The binder covers a largely helical surface of its target, a luciferase-like domain-containing protein from Actinomycetes. That surface has two characters: a greasy strip lined with leucine, isoleucine and methionine, and a more polar region where acidic and basic side chains stand close together. The starting binder was a minibinder of 85 residues that met this surface with two helices. Structures and outcomes alike were computed, not measured: each effect came from comparing how a structure prediction model scored the interfaces.

Target sequence: MHYGVFIPNATNGYILSTGSPQYRPSFAHNVAITQEAERQGLDFVLSMMKHRGAGGPSDFWGECLESFTLFGGLAAVTERIGLYPSVTTLATHPIMAARMVATIDEISGGRCGLNIVTGWNKPEYTQMGLWPGDEYFARRYDYAAEYVRALRALWSEGNATFDGEFFSFDDADMRPKPLHTPTIVCAGQSPAGQAFTAEHGDRNFIMAERSKVGDIAAGVRRLGDEAGRDVGTYALYCIIAEETDDEADRLCAHIVENADLEAISYMTTGASLDTNPDGTSAQLLASLERPASEGNMAFLSLPVVKGSYERVAAQLDEIAATTGIDGALLTWPDFVDGVTKFGERVKPLLREAAQPATA
Starting binder: GKEEKRRRLERVLERFMELFNAQKEDDERYVEFARRDFEEVKAAGDEGDKEKLYRARLRLQDVEDTLEQLFINKPQFLLLIKAHE

This is the structural model for those sequences.
């Protein structure tokens, strides 16, 4: 199982709580995280991209470093780690995205992939005059599919003539080509999102209840197999690893206790990209006190893997043995400290640490 | 104090309901457009265009599930507010 870092290129990363470390995004912070992840032998870094924050006393995502320009800098100061900038498909023309990926790939010696973010959050795009209208939302995966087809044509040939529903090019030049075929990561857990990923993506990026990760990963792999494609899964986790279970439990409880209800209200009223399609009234009532391990709104519904270093390692071994995911995409309350402790204290305790790495 | 905390939670609830109602209106329009598209494709129903019908069904299901998720999120958030009282 590979390990990636979901880097905090936006205010406060992925925790909606004043009980967690408060920080603004900076290049220096993301360099420190990325170089430490590389030093500790983690496999990749992947950014988010948002054009508008959630508000609240924590100013959650109130600032965001632009993903491609950030990754240009990260590429120049790293040697081995995989790099996954995010494109917001409504805000960046596919020819420009293709060229930016090819440029980062050149800087990095062939390490650049791409995460596809469909434009689903209307306020982000109305502020820019780029929301296409009410018909668009249901068509967002059709738009993204054509977007990805355009990217692949440009990367493969260095040139494209393309006449689609959403994009048209006549002899568009896009050179230099990337050194290696970029890996495409797609988000979306609904039937439409999974169909999009199976047809056009290489990895499905999911945020799911811990108990459901395995079934979702198997479902996407089956759709990929039916399409003759190798489609894997990256699942998100928040890590709280300390010397003792009690220390980890106290930090987790402190974060939940101080949840930023205003930011959470914004995040829960935006259009959801189907994080759990089988919710019921009984499941909702059970989730009021949902343990952080299954997903809590203070942690952006990311399942939390917490405990002593030994207990965190044991949980990650179980995830690796039972879920069939290709990678775990990790977050922390404090990213630099978290990555260091993960590499020094957790990673040596994994069963994978006793086995030679193989492709 | 206690009265100031109460007033803060009331403002949070008011803001939540404003955001919820705005998103509900958007999601209902998305469903309306997707349902209309699906019915048009279904009514045209000839020539074995099963792929077109399948995609229209996926689009409709996706926006219906999005609206349903919004209604699932509402009571979950209200209970979270109550837990902080």
């Amino acid at each position: 199982m590979h390990y990636g870092v979901f880097i905090p290129n936006a205010t406060n990363g992925y925790i909606l709580s004043t009980g967690s470390p408060q920080y603004r995004p900076s290049f220096a912070h993301n360099v420190a995280i990325t170089q430490e992840a590389e030093r500790q032998g983690l496999d990749f870094v992947l950014s988010m991209m948002k054009h508008r924050g959630a508000g609240g006393p924590s100013d959650f995502w109130g600032e965001c470093l632009e993903s491609f320009t950030l990754f240009g800098g990260l590429a120049a100061v790293t040697e081995r780690i995989g790099l996954y900038p995010s494109v917001t498909t409504l805000a960046t023309h596919p020819i420009m995205a293709a060229r930016m990926v090819a440029t980062i790939d050149e800087i990095s010696g062939g390490r650049c992939g791409l995460n596809i973010v469909t434009g689903w959050n209307k306020p982000e795009y109305t502020q820019m005059g780029l929301w296409p209208g009410d018909e668009y939302f249901a068509r967002r995966y059709d738009y993204a599919a054509e977007y990805v087809r355009a990217l692949r044509a440009l990367w493969s040939e260095g040139n494209a003539t393309f006449d689609g529903e959403f994009f048209s090019f006549d002899d568009a030049d896009m050179r230099p080509k990337p050194l290696h075929t970029p890996t495409i990561v797609c988000a979306g857990q609904s039937p439409a999102g999974q169909a999009f990923t199976a047809e056009h993506g290489d990895r499905n990026f999911i945020m799911a209840e811990r108990s459901k990760v395995g079934d979702i990963a198997a479902g996407v792999r089956r759709l990929g197999d039916e399409a003759g494609r190798d489609v894997g899964t990256y699942a998100l986790y928040c890590i709280i690893a300390e010397e003792t279970d009690d220390e980890a439990d106290r930090l987790c409880a402190h974060i939940v206790e101080n949840a930023d209800l205003e930011a959470i209200s914004y995040m829960t009223t935006g259009a959801s990209l189907d994080t759990n399609p089988d919710g019921t009234s009984a499941q909702l009532l059970a989730s009021l006190e949902r343990p952080a391990s299954e997903g809590n709104m203070a942690f952006l519904s990311l399942p939390v893997v917490k405990g002593s270093y030994e207990r965190v390692a044991a949980q990650l071994d179980e995830i690796a043995a039972t879920t069939g995911i290709d990678g775990a995409l990790l977050t922390w309350p404090d990213f630099v400290d978290g990555v260091t402790k993960f590499g020094e204290r957790v990673k040596p305790l994994l069963r994978e640490a006793a086995q030679p790495a193989t492709a | 104090g206690k009265e100031e905390k109460r007033r803060r939670l009331e403002r949070v609830l008011e803001r939540f309901m404003e955001l919820f109602n705005a998103q509900k209106e958007d999601d209902e329009r998305y469903v309306e457009f997707a349902r209309r598209d699906f019915e048009e494709v279904k009514a045209a129903g000839d020539e074995g265009d099963k792929e077109k019908l399948y995609r229209a069904r996926l689009r409709l299901q996706d926006v219906e599930d999005t609206l349903e998720q919004l209604f699932i999120n509402k009571p979950q958030f209200l209970l979270l507010i109550k837990a902080h009282e």

In the starting model, the binder's first helix set Val12, Phe16 and Leu19 against the target's Leu261, Ser265, Tyr266 and Thr269, while Asp26 and Arg29 formed salt bridges with the target's Lys122 and Asp134. The second helix placed Phe77 and Leu80 against Leu261 and Ile264 of the target, and its Arg59 and Asp62 paired with the target's Asp142 and Arg140. Each trial below altered two binder residues of the template, the best design so far.

The first trial put arginine in place of Tyr54 and methionine in place of Gln76, both on the second helix. Tyr54 had made no lasting contact with the target; Gln76 had lain against Leu284 and hydrogen-bonded to Ser287. As a variant of the template, the double swap was predicted to be a stronger binder of the target. Arg54 formed a salt bridge with the target's Glu199, and Met76 settled against Leu288 and Met297, where Leu80 of the binder also gained a contact. Opposite charge at one site and a greasy side chain among greasy neighbors at the other probably both suited the surface, though their shares cannot be separated. Both swaps were carried into the template.

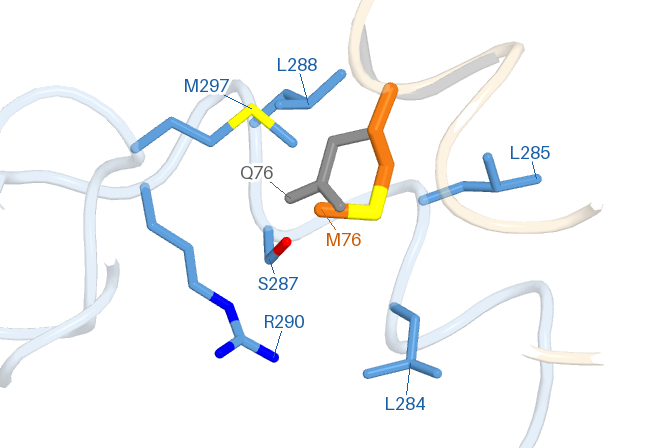
Methionine in place of Gln76, with the old side chain in gray, the new one in orange and target residues including Leu284, Leu288 and Met297 in blue. Each close-up shows one of several predicted models, with close polar atoms joined by dashes; a bond that most other predictions lack is treated as absent in the text.

The second trial placed alanine at Leu9, which had only grazed the target's Leu261 from the first helix, and phenylalanine at Ile72, which had rested on Leu284 from the second. For this pair, the predicted affinity showed a loss. Ala9 reached nothing on the target, and Phe72 merely brushed Asn276. The larger aromatic ring apparently could not replace isoleucine's contact with Leu284. The template stayed as it was.

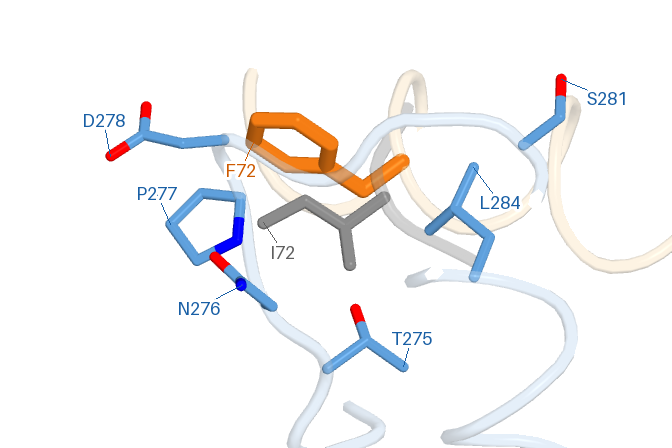
Phenylalanine in place of Ile72, near Asn276, Ser281 and Leu284 of the target.

The third trial introduced methionine in place of Asp65 and tryptophan in place of Ala83, both on the second helix. Asp65 had just touched the target's Asn276 and Pro277, and Ala83 had made no steady contact. Once these swaps were introduced, the binder became, by prediction, a tighter binder. Met65 now lay against Ser190, Pro191 and Pro277, and Trp83 covered Val256 and Glu257. Elsewhere, Arg8 gained a salt bridge with Glu262, and Phe33 a contact with Arg139. A plausible reason is that two larger, less polar side chains buried target surface that had been left largely open. Both swaps joined the template.

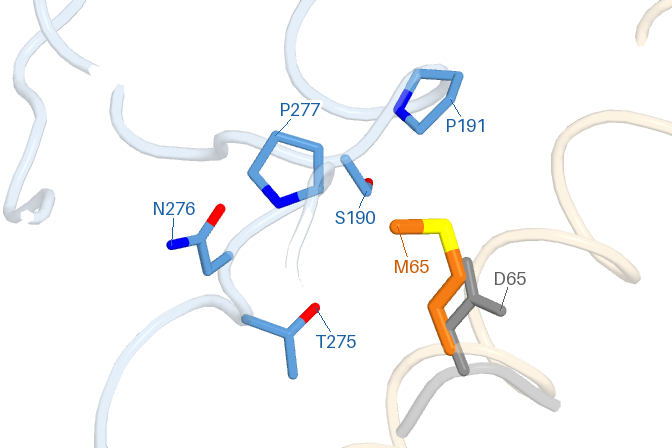
Methionine in place of Asp65, beside Ser190, Pro191 and Pro277 of the target.

The fourth trial set arginine in place of Leu19, which had lain against the target's Tyr266 and Thr269, and lysine in place of the template's Met76, which had touched Leu284 and Met297. The short version for this pair: likely no change in binding. Arg19 kept both neighbors and added a hydrogen bond to Ser265, while Lys76 kept both of its own. The long, partly greasy chains of arginine and lysine may explain why these contacts survived. Arg8 lost its salt bridge with Glu262, but Arg15 gained one with the same residue. The template was not changed.

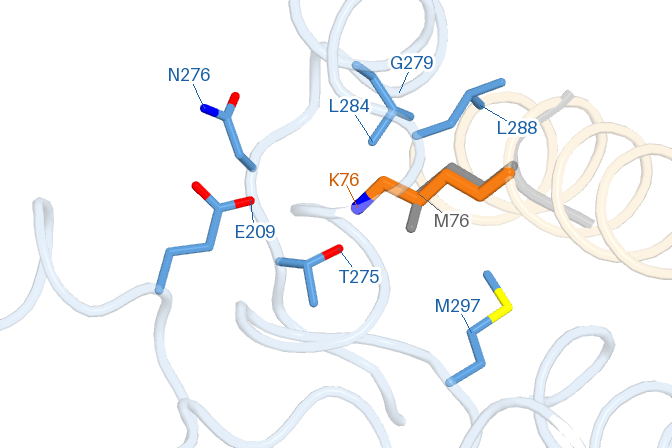
Lysine in place of Met76, near Leu284, Leu288 and Met297 of the target.

The fifth trial put proline in place of Leu19, which held the same contacts with Tyr266 and Thr269, and leucine in place of Phe77, which had rested on the target's Ile264 and Ser265. As a variant of the template, this was predicted to be a much weaker binder of the target. Pro19 touched nothing steadily, Leu77 only skimmed Ser265, and the whole binder moved in the model. Val12 and Phe16 lost contacts as well. Proline tends to disrupt a helix, which may have contributed, but the trial does not separate it from the loss of the phenylalanine ring. The template stood.

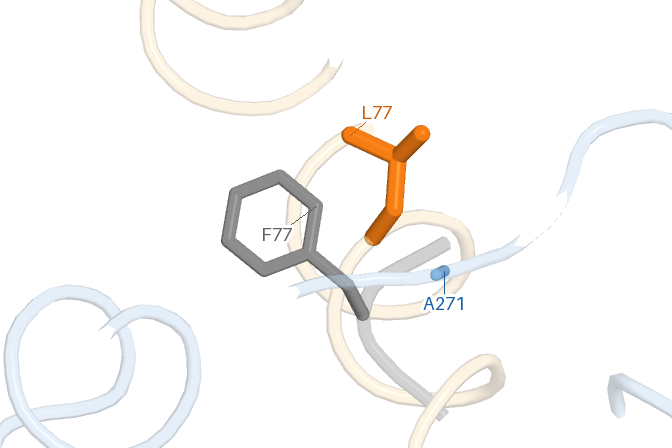
Leucine in place of Phe77, with the old binder laid onto the shifted pose and the target's Ala271 drawn.

The sixth trial placed asparagine at Phe20, which had lightly touched the target's Thr269, and methionine at Leu80, which had sat among Leu261, Ile264 and Met297. Predicted affinity showed a large loss. Asn20 now lay by Leu273, while Met80 kept Leu261 and took up Leu288. The pose shifted, and Met76 lost its contact with Met297. Since Met80 is also greasy and still met a greasy surface, the contacts explain the size of the drop only in part. Neither swap was kept.

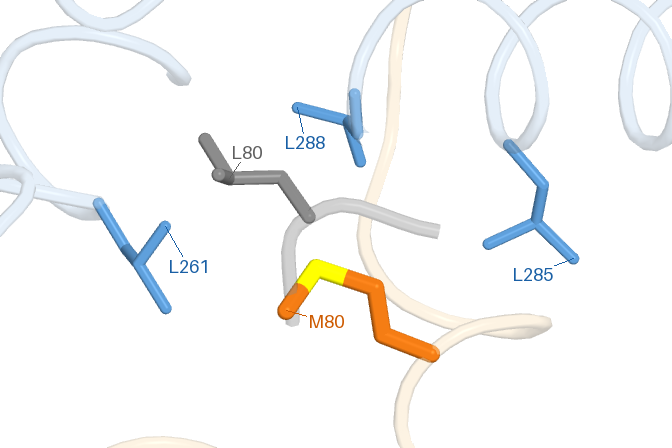
Methionine in place of Leu80, with the old binder laid onto the new pose, near Leu261, Leu285 and Leu288 of the target.

The seventh trial exchanged Tyr30 for glutamine and Arg59 for leucine. Tyr30, on the first helix, had lain against the target's Asp134 and Phe137; Arg59, on the second, had touched Ala138 and Arg139 and formed a salt bridge with Asp142. Once both were introduced, the binder became, by prediction, a far weaker binder. The model could no longer place it on the target with confidence, so no new contacts can be read. The pair removed an aromatic ring and a positive charge, and either loss, or both, may have mattered. The template remained in force.

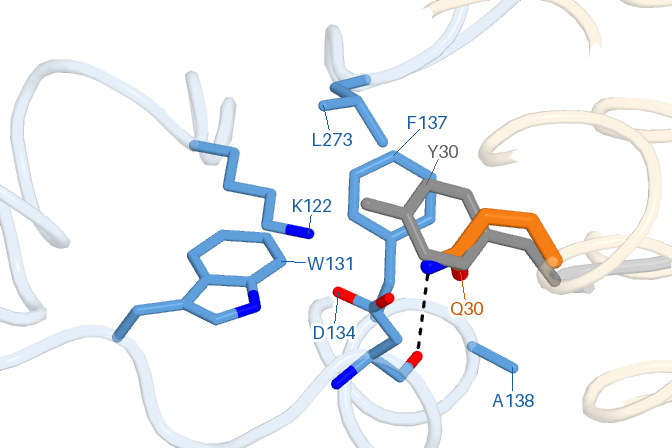
Glutamine in place of Tyr30, near Trp131, Asp134 and Phe137 of the target.

The eighth trial put histidine in place of Leu70, which had rested on the target's Thr269, and serine in place of Ile72, which in the template touched Ser281 and Leu284. The short version: likely much worse binding. His70 formed a hydrogen bond to the backbone of Gly270 and lay against Ala271, but Ser72 made no lasting contact. The binder shifted, and Val12, Gln23 and Met65 each lost a contact. Serine is probably too small and polar to stand in for isoleucine beside Leu284. The template was left alone.

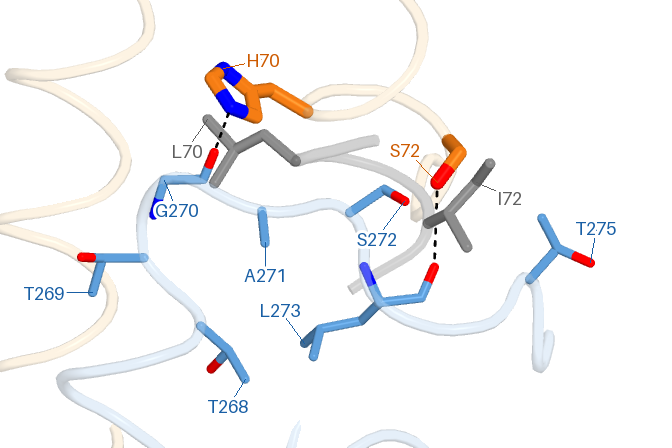
Serine in place of Ile72 and histidine in place of Leu70, near Thr269, Gly270 and Ala271 of the target.

The ninth trial set lysine in place of Arg8, which had formed a salt bridge with the target's Glu262, and tyrosine in place of Gln61, which had lain on Pro191. As a variant of the template, it was predicted to be a weaker binder of the target. Lys8, though still positive, formed no steady contact. Tyr61 stayed on Pro191, but Met65 lost its contacts with Ser190 and Pro191. The bulkier tyrosine may have crowded the methionine out. The template was retained.

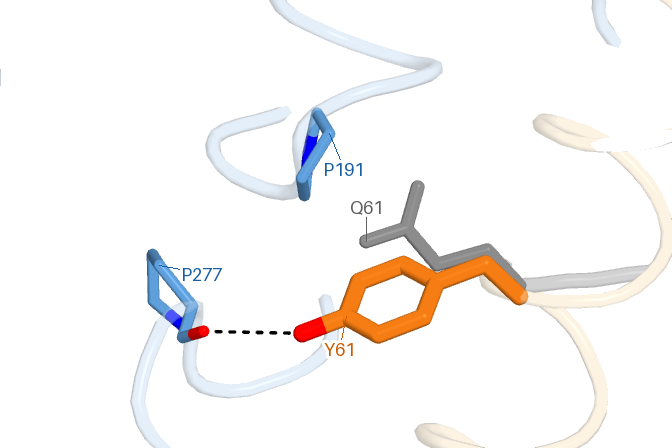
Tyrosine in place of Gln61, beside Pro191 and Pro277 of the target.

The tenth trial introduced isoleucine in place of Phe33, which had touched the target's Glu135, Ala138 and Arg139, and proline in place of Arg55, which had formed a salt bridge with Glu199. Predicted affinity was at parity. Ile33 lay against Asp134 and Glu135, and Pro55 reached nothing. Arg36 gained a salt bridge with Glu135, which may have offset some of what was lost, including Arg8's salt bridge with Glu262. The template did not change.

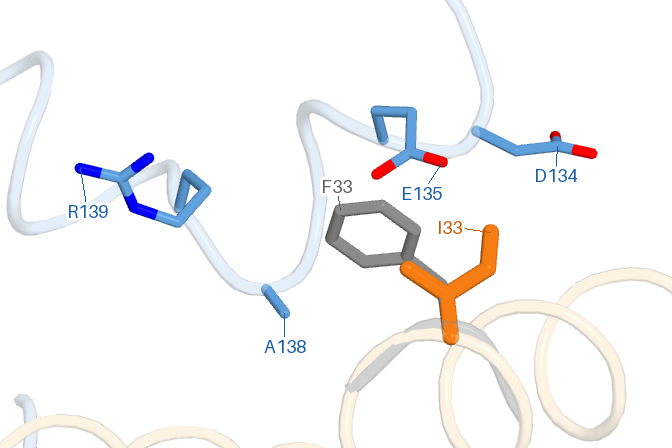
Isoleucine in place of Phe33, near Asp134, Glu135, Ala138 and Arg139 of the target.

The eleventh trial put valine in place of Asp62 and lysine in place of Ile72. Asp62 had formed a salt bridge with the target's Arg140, hydrogen-bonded to Ser190 and touched Ala192; Ile72 had lain against Ser281 and Leu284. With both introduced, the binder became, by prediction, a much weaker binder. Val62 only brushed its surroundings, and Lys72 moved onto Pro277. Valine has no charge to offer Arg140, a likely part of the loss. Neither swap was carried forward.

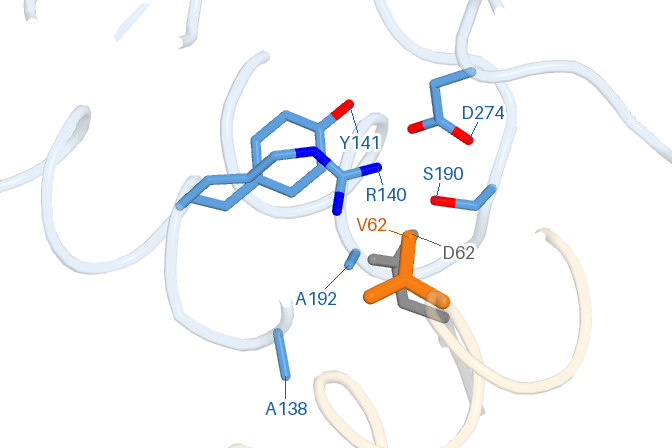
Valine in place of Asp62, near Arg140, Ser190 and Ala192 of the target.

The twelfth trial returned to Asp62, this time with serine, and placed leucine at Asn73, whose side chain had hydrogen-bonded to the backbone of the target's Thr268. The short version: likely worse binding. Ser62 kept the hydrogen bond to Ser190 but not the salt bridge, and Leu73 still touched Thr268 without the hydrogen bond. The lost polar pairings probably outweighed new contacts made by Tyr30, Phe33 and Leu80. The template was unchanged.

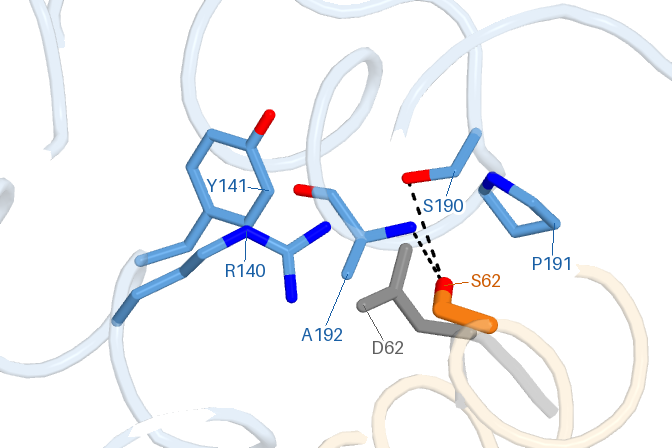
Serine in place of Asp62, near Arg140, Ser190 and Ala192 of the target.

The thirteenth trial set proline in place of Glu68, which had grazed the target's Gly279 and Thr280, and aspartate in place of Leu80, which had sat among Leu261, Ile264 and Met297. As a variant of the template, this was predicted to be a far weaker binder of the target. The pose shifted: Asp80 ended up by Val117 and hydrogen-bonded to Thr118, while Pro68 touched nothing steadily. A negative charge is a poor match for the greasy patch that Leu80 had covered, though the proline may also have contributed. The template stood.

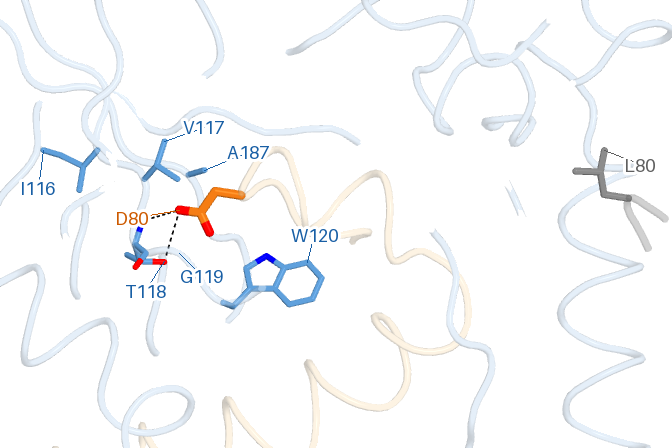
Aspartate in place of Leu80, with the old binder laid onto the new pose, near Val117 and Thr118 of the target.

The best design overall was therefore the template set by the third trial: the starting binder with Arg54, Met65, Met76 and Trp83. It was predicted to bind better than the start.

Best design: GKEEKRRRLERVLERFMELFNAQKEDDERYVEFARRDFEEVKAAGDEGDKEKLRRARLRLQDVEMTLEQLFINKPMFLLLIKWHE

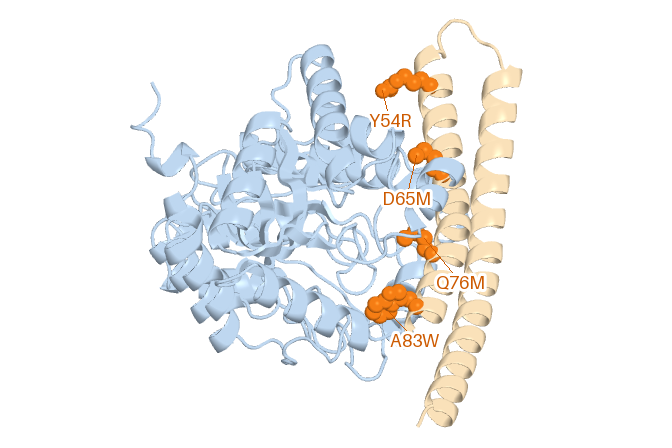
The whole complex, with the target in pale blue, the binder in pale orange and the side chains at 54, 65, 76 and 83 as orange spheres.

What the predictions favor for this target is a second helix with a greasy face and charges placed to match. Leu80 and Phe77 cover the strip around Leu261 and Ile264, and pairs of swaps that altered either one fared much worse. Ile72, beside Leu284, seems best left as isoleucine: phenylalanine, serine and lysine there all came with losses, though never alone. Methionine at 65 and 76 and tryptophan at 83 arrived in the pairs that improved the prediction, yet lysine at 76 was tolerated alongside arginine at 19. Among the charged positions, Asp62 facing Arg140 looks valuable, since neither valine nor serine replaced it well. Tyr30 and Arg59 should not be given up together. Arg54 offers a partner for Glu199, while Arg55 and Phe33 appear more replaceable. The main things to avoid are a negative charge at 80, small or charged side chains at 72, and, more tentatively, proline at 19 or 68. Because every trial changed two residues, each of these lessons is a lead to be tested singly.